Target, 4-oxalocrotonate tautomerase from Breoghania sp.: MPLLDVAIASDKIALPCNRIAKILTELTAQHLHKDPMRTAVTIRRIATQDWFIGAAALSQEQGSFSLRIAVSEGTNSPDEMAAYIDAVFAAMNTLAGPVHEVSYVIVEEVPFKQWGFGGLTQFARSAGRAA

Starting nanobody, numbered sequentially along its chain: QVQLVESGGRLVQTGGSLRLSCAASGDTSRIKSMGWFRQAPGKEREFVAAILWDVNLTYYADSVAGRFTISRDNAKNTVALQMNSLKPEDTAIYYCAALARTPGGTYEYYWGQGTQVTVSS

Predicted structure:
């Protein structure tokens, strides 16, 4: 059910995107308890020269990333989200690292009526369970 | 605060096998991943294999996939690299690395001193 949008800038990435997506899917399942079969991941590679922190472009020795993950509102605790943010930073630092400390993970809680998959809102899917 | 000690590097013949070991000590509760890098003469240090603690997943560089196996012993904070079907191109200094959260809350890499692996024809 979650949607992950990932941007990565690093000259040190050792693994192909499909393996990175697998790792992020496993972290999302482990820390946020989301179904891997419903987890979608998109990955964009960005040149380090086009990624800026403090108005300075990244160096060839240090990369960065950003992750935006959408989840349904009220389905994860603040502690789960904090653990997830930490785990993703550590994993990306290992896979794409070293990475700049100013690499963001954003957990977006989306109301059930405002998103979905397969053409149905999460609200419509939850209402159907009672039938 | 994290100290890494590698062992097991030596001279072996092409087609042979070796097992490297790395023991972590110090603030080991903060370790998030451990792995192996290598550096051949005149080349940059390159990734070989890693284990991510949270999901206990292993990853390998394409050049070693299927020949090398990384494993860990959580009770001892030790990782091992089993290297099979060795080739002369595997000749390098092998470094153990750990990624850990510092007391100040940032992440840093910690490195061992390296162990020499030489694969002769």

Every structure and binding effect described here is a computer prediction, not a measurement.

## Asp54→Ala

Problem: What does Asp54→Ala in the nanobody's CDR2 do?

Solution: Predicted affinity holds about steady, and the starting design is kept. Alanine gives up hydrogen bonds to target Gln30 and His31 and finds no lasting contact, which suggests that those bonds contribute little overall.

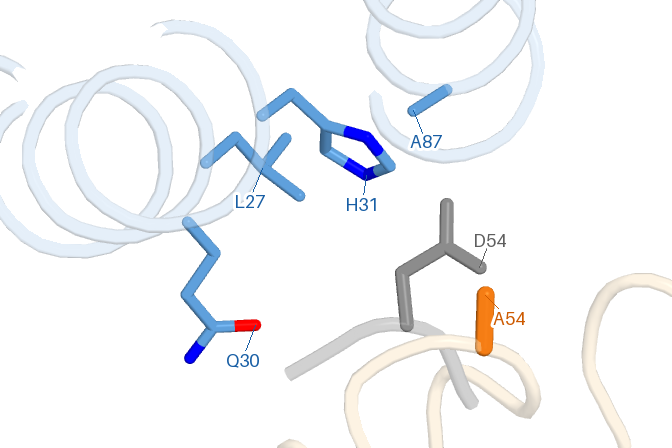
Asp54→Ala near target Gln30 and His31, with the old side chain gray, the new one orange and target residues blue. Each close-up shows one of several predicted models, with close polar atoms joined by dashes; the description keeps to bonds found in a majority of the models.

## Ser33→Leu

Problem: How does the binder fare with Ser33→Leu in CDR1?

Solution: Predicted binding is much stronger, making this the best design so far. Leucine loses serine's hydrogen bond to target Thr94 but still rests against that residue, now joined by binder Phe47, while CDR2 gains some contacts and loses others. Nonpolar bulk probably suits this helix surface better than a small hydroxyl.

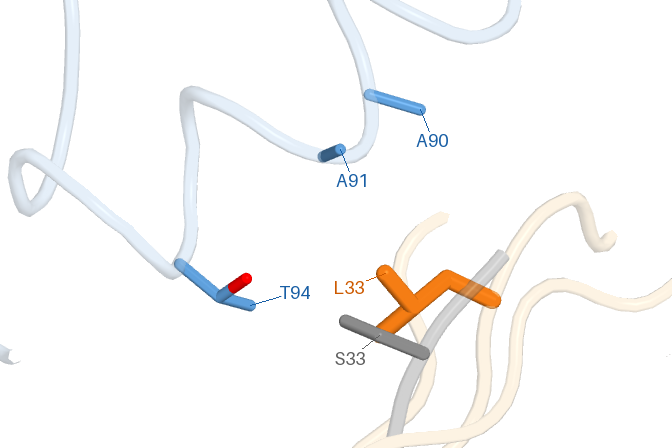
Ser33→Leu beside target Ala90, Ala91 and Thr94.

## Arg101→Gly

Problem: With Leu33 carried forward, what follows from Arg101→Gly in CDR3?

Solution: Predicted affinity falls sharply. Arginine forms a salt bridge with target Asp86, and glycine offers no contact in return. The lost charge pair is the likely cause, perhaps compounded by a floppier loop.

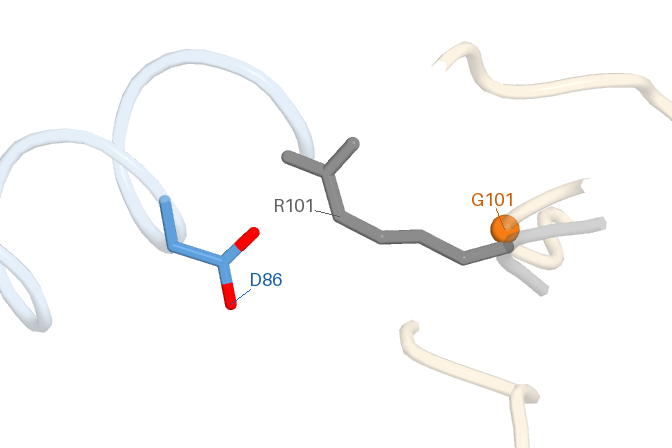
Arg101→Gly beside target Asp86.

## Tyr109→Asp

Problem: What is the effect of Tyr109→Asp in CDR3?

Solution: The mutant ranks far worse than the best design so far. Tyrosine hydrogen-bonds to the backbone of target Asn93, whereas aspartate makes no lasting contact. A short, negative side chain seems poorly suited to this spot.

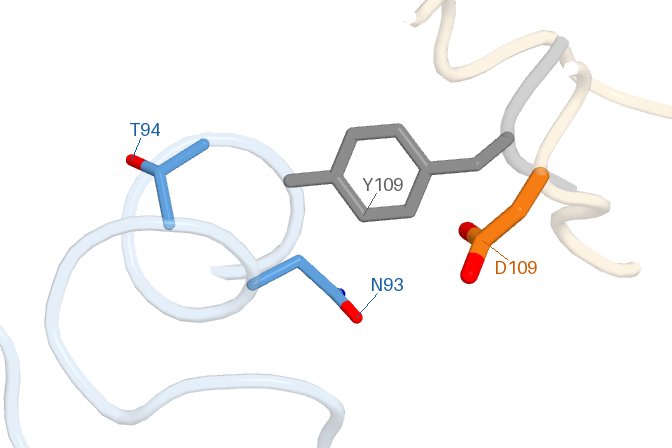
Tyr109→Asp near target Asn93 and Thr94.

## Tyr109→His

Problem: How does Tyr109→His compare with the best design so far?

Solution: It ranks about the same, so tyrosine stays. Histidine loses the backbone hydrogen bond but lies against target Asn93 and Pro98, so ring packing may stand in for that bond.

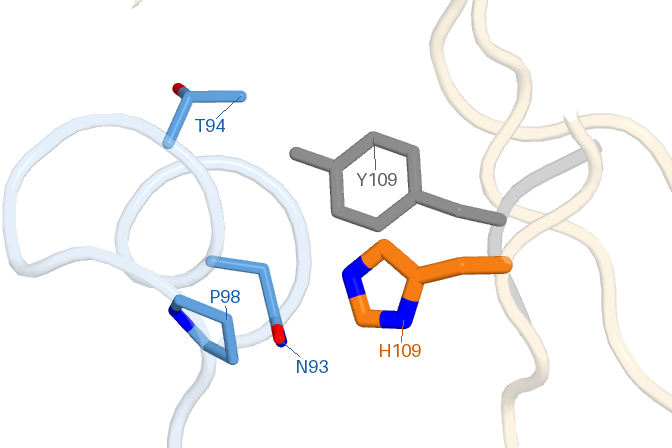
Tyr109→His with target Asn93, Thr94 and Pro98.

## Tyr109→Arg

Problem: What about Tyr109→Arg at the same binder position?

Solution: Predicted binding is essentially unchanged, and the change is not kept. Arginine preserves the bond to the backbone of target Asn93, plausibly because it is a long hydrogen-bond donor. Binder Tyr59 and Asp62 lose their packing against target Thr94 and Pro16, respectively, at no evident net cost.

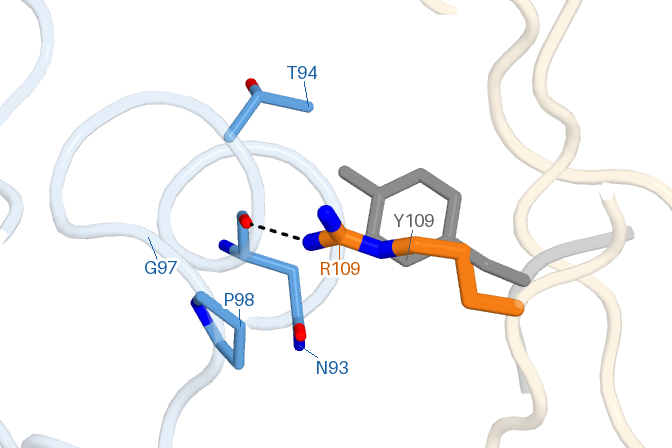
Tyr109→Arg with target Asn93, Thr94, Gly97 and Pro98.

## Lys32→Val and Tyr59→Gln

Problem: What happens when Lys32→Val in CDR1 accompanies Tyr59→Gln in CDR2?

Solution: The pair is expected to hurt badly. Lys32 had a salt bridge to target Asp86, while Tyr59 touched target Ile23, Thr94 and Leu95 and hydrogen-bonded to Thr94. The mutant cannot be placed reliably, so its contacts are unknown; losing the charge, the ring or both could be responsible.

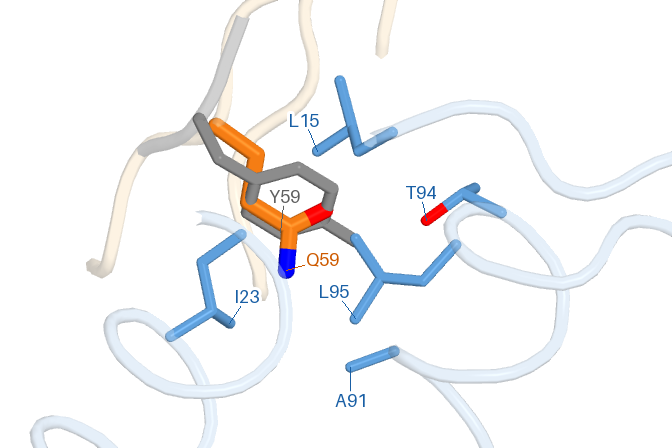
Tyr59→Gln, overlaid on the earlier design's pose, near target Ile23, Thr94 and Leu95.

## Leu33→Arg and Tyr109→Glu

Problem: How do Leu33→Arg in CDR1 and Tyr109→Glu in CDR3 work together?

Solution: The modelled interaction gets much weaker. Arg33 trades packing for a hydrogen bond to target Thr94, binder Tyr59 loses its own bond to that residue, and Glu109 drops the link to target Asn93. Glutamate echoes the earlier aspartate, but neither change can be blamed alone.

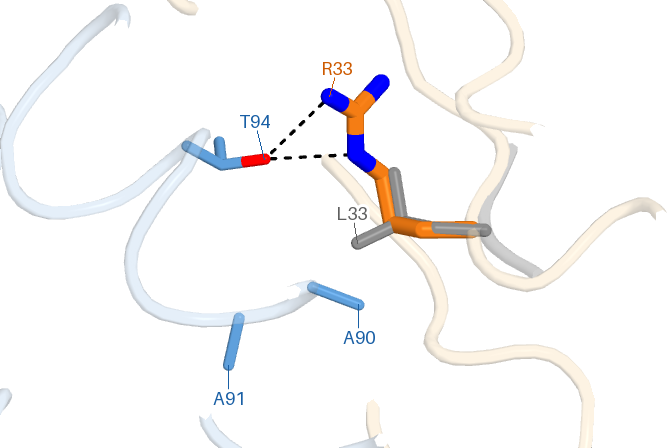
Leu33→Arg beside target Ala90, Ala91 and Thr94.

## Arg101→Ser

Problem: What does Arg101→Ser in CDR3 do?

Solution: Predicted binding is weaker. Serine makes no steady contact, and its short, neutral side chain apparently cannot replace the salt bridge to target Asp86.

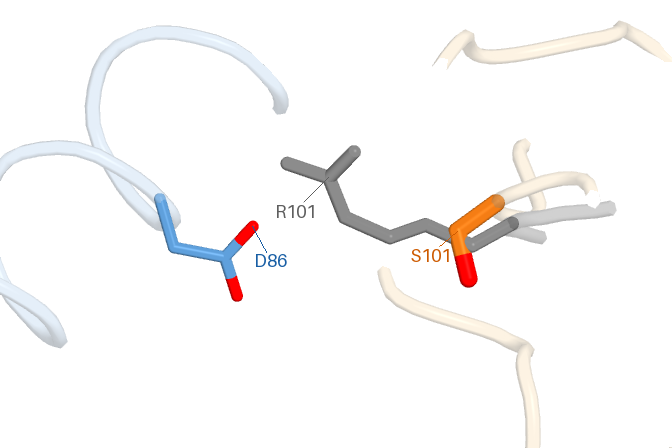
Arg101→Ser near target Asp86.

## Leu33→Arg and Tyr109→Leu

Problem: How does the binder respond to Leu33→Arg combined with Tyr109→Leu?

Solution: It ranks far worse. The changes remove the leucine that touched target Thr94 and the hydroxyl available to the backbone of target Asn93. The modelled complex is too uncertain to reveal new contacts, and the two effects cannot be separated.

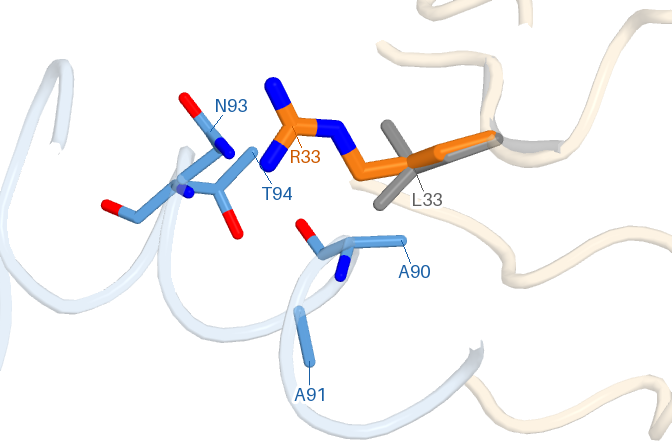
Leu33→Arg, superimposed on the earlier design's pose, near target Ala90, Asn93 and Thr94.

## Arg101→Leu

Problem: What comes of Arg101→Leu in CDR3?

Solution: Predicted affinity falls. Leucine loses the salt bridge to target Asp86 and finds no other partner. Taken with glycine and serine, it suggests that this position needs charge more than bulk.

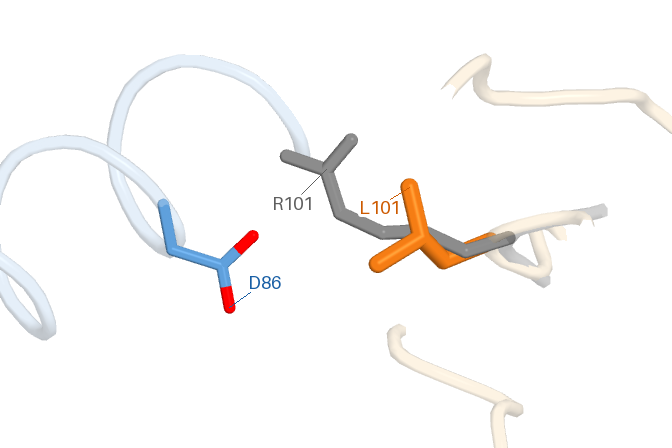
Arg101→Leu near target Asp86.

## Trp53→Phe and Thr106→Arg

Problem: What results from Trp53→Phe in CDR2 with Thr106→Arg in CDR3?

Solution: Predicted affinity rises, and both changes join Leu33 in the best design so far. Thr106 only grazed target Glu101, whereas the longer, positive arginine lies against it and forms a salt bridge. Binder Leu52 and Asp54 also gain contacts with target Ala87 and His31, respectively. The new bridge is a plausible cause, but position 53, though it has no steady contact before or after, could act indirectly.

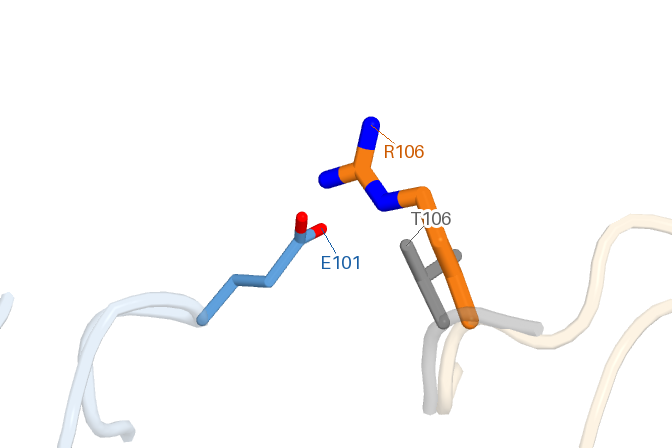
Thr106→Arg beside target Glu101.

## Lys32→Arg and Tyr107→Phe

Problem: On this new background, what do Lys32→Arg in CDR1 and Tyr107→Phe in CDR3 do?

Solution: The modelled interaction gets weaker. Arg32 retains the salt bridge to target Asp86 but not lysine's packing against Asp86 and Ala87. Phe107 touches target Phe89 and Ala90 but lacks tyrosine's hydrogen bond to Asp86. Either loss might matter.

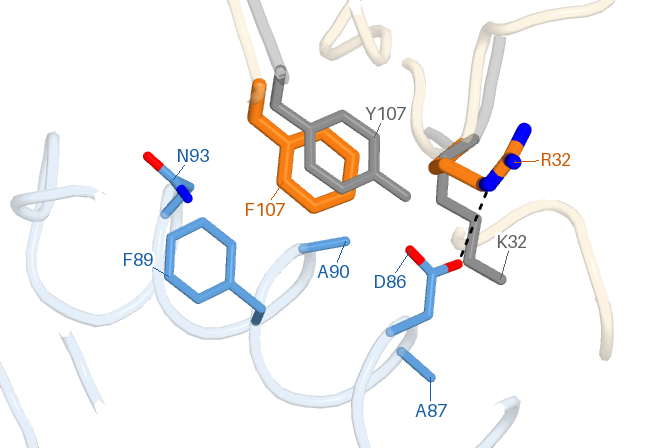
Tyr107→Phe and Lys32→Arg with target Asp86, Ala87, Phe89 and Ala90.

## Asn56→Asp

Problem: How does Asn56→Asp in CDR2 fare?

Solution: It ranks about level with the best design so far and is not adopted. Neither side chain steadily touches the target, which probably explains why the added charge matters little.

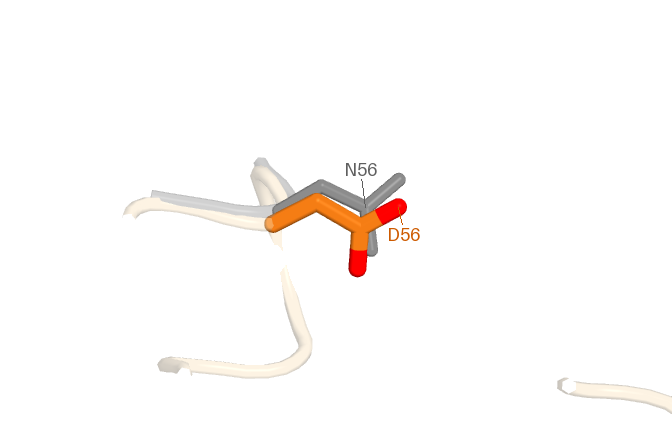
Asn56→Asp, with no target residue close enough to draw.

## Arg101→Lys and Tyr109→Trp

Problem: What is the joint effect of Arg101→Lys and Tyr109→Trp in CDR3?

Solution: Predicted affinity hardly moves, and neither change is kept. Lysine maintains the salt bridge to target Asp86, consistent with charge being what counts. Tryptophan loses the backbone hydrogen bond but rests on target Asn93 and Thr94, which may compensate.

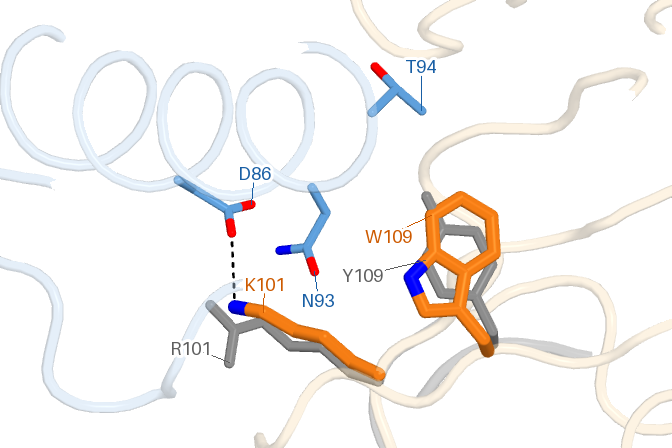
Tyr109→Trp and Arg101→Lys with target Asp86, Asn93 and Thr94.

## Tyr107→Phe

Problem: What does the binder's Tyr107→Phe change do alone?

Solution: It is expected to hurt. The ring still meets target Phe89 and now Ala90, but the hydrogen bond to target Asp86 disappears, as does the bridge from binder Arg106 to target Glu101. The hydroxyl may both grip the target and position the loop.

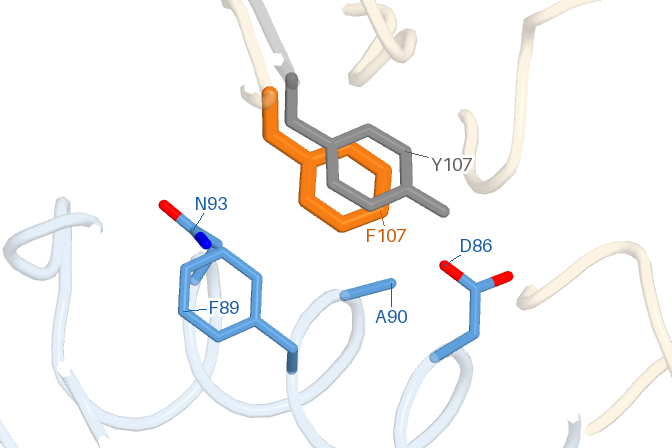
Tyr107→Phe among target Asp86, Phe89, Ala90 and Asn93.

## Gly104→Ser and Tyr107→Phe

Problem: What happens when Gly104→Ser is paired with Tyr107→Phe in CDR3?

Solution: Predicted binding is weaker than for the best design so far. Position 104 has no lasting target contact either way, and Phe107 again forfeits the bond to target Asp86. Given its effect alone, Tyr107→Phe is the likely cause.

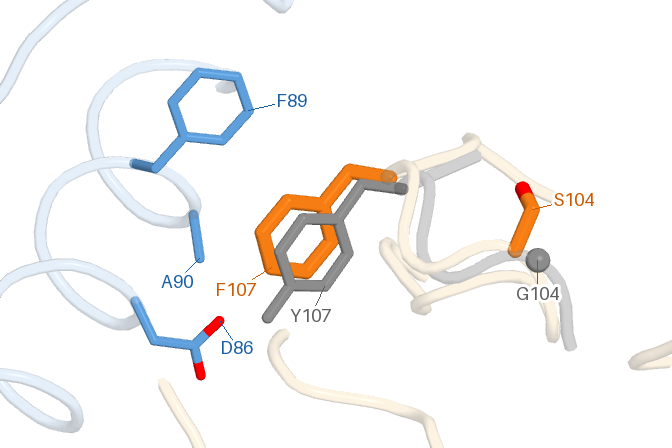
Tyr107→Phe and Gly104→Ser with target Asp86, Phe89 and Ala90.

## What the predictions favor

The best design overall carries Ser33→Leu, Trp53→Phe and Thr106→Arg. It ranks far better than the start, and its interface is predicted with confidence.

Final nanobody: QVQLVESGGRLVQTGGSLRLSCAASGDTSRIKLMGWFRQAPGKEREFVAAILFDVNLTYYADSVAGRFTISRDNAKNTVALQMNSLKPEDTAIYYCAALARTPGGRYEYYWGQGTQVTVSS

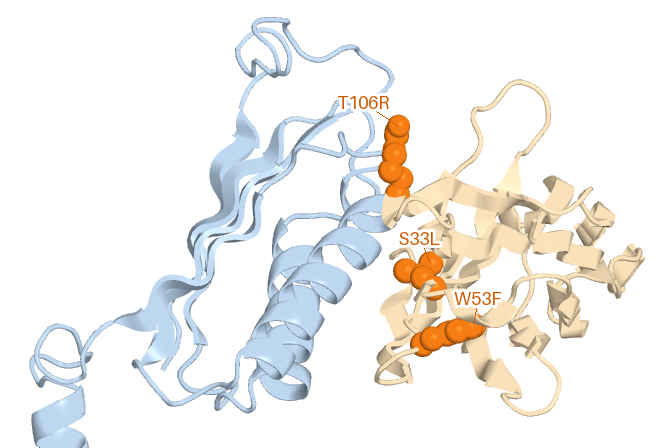
The final complex, with the target pale blue, the binder pale orange and the changed side chains as orange spheres.

The predictions favor a binder that surrounds target Asp86 with positive side chains at positions 32 and 101 and a tyrosine hydroxyl at 107. Arginine at binder position 106 adds a salt bridge to target Glu101, although its predicted benefit is seen only together with Phe53.

Around target Thr94, they favor nonpolar packing from leucine at binder position 33. Binder Tyr59 covers the same patch, though it is never changed alone. Binder position 109 accepts tyrosine, histidine, arginine or, alongside Lys101, tryptophan, all of which reach target Asn93. Binder positions 54 and 56 appear less demanding.

The changes to avoid in the binder are an uncharged residue at 101, an acidic one at 109 and removal of the hydroxyl at 107. Arginine at 33, and valine at 32 with glutamine at 59, also rank poorly, though that evidence comes only from double mutants.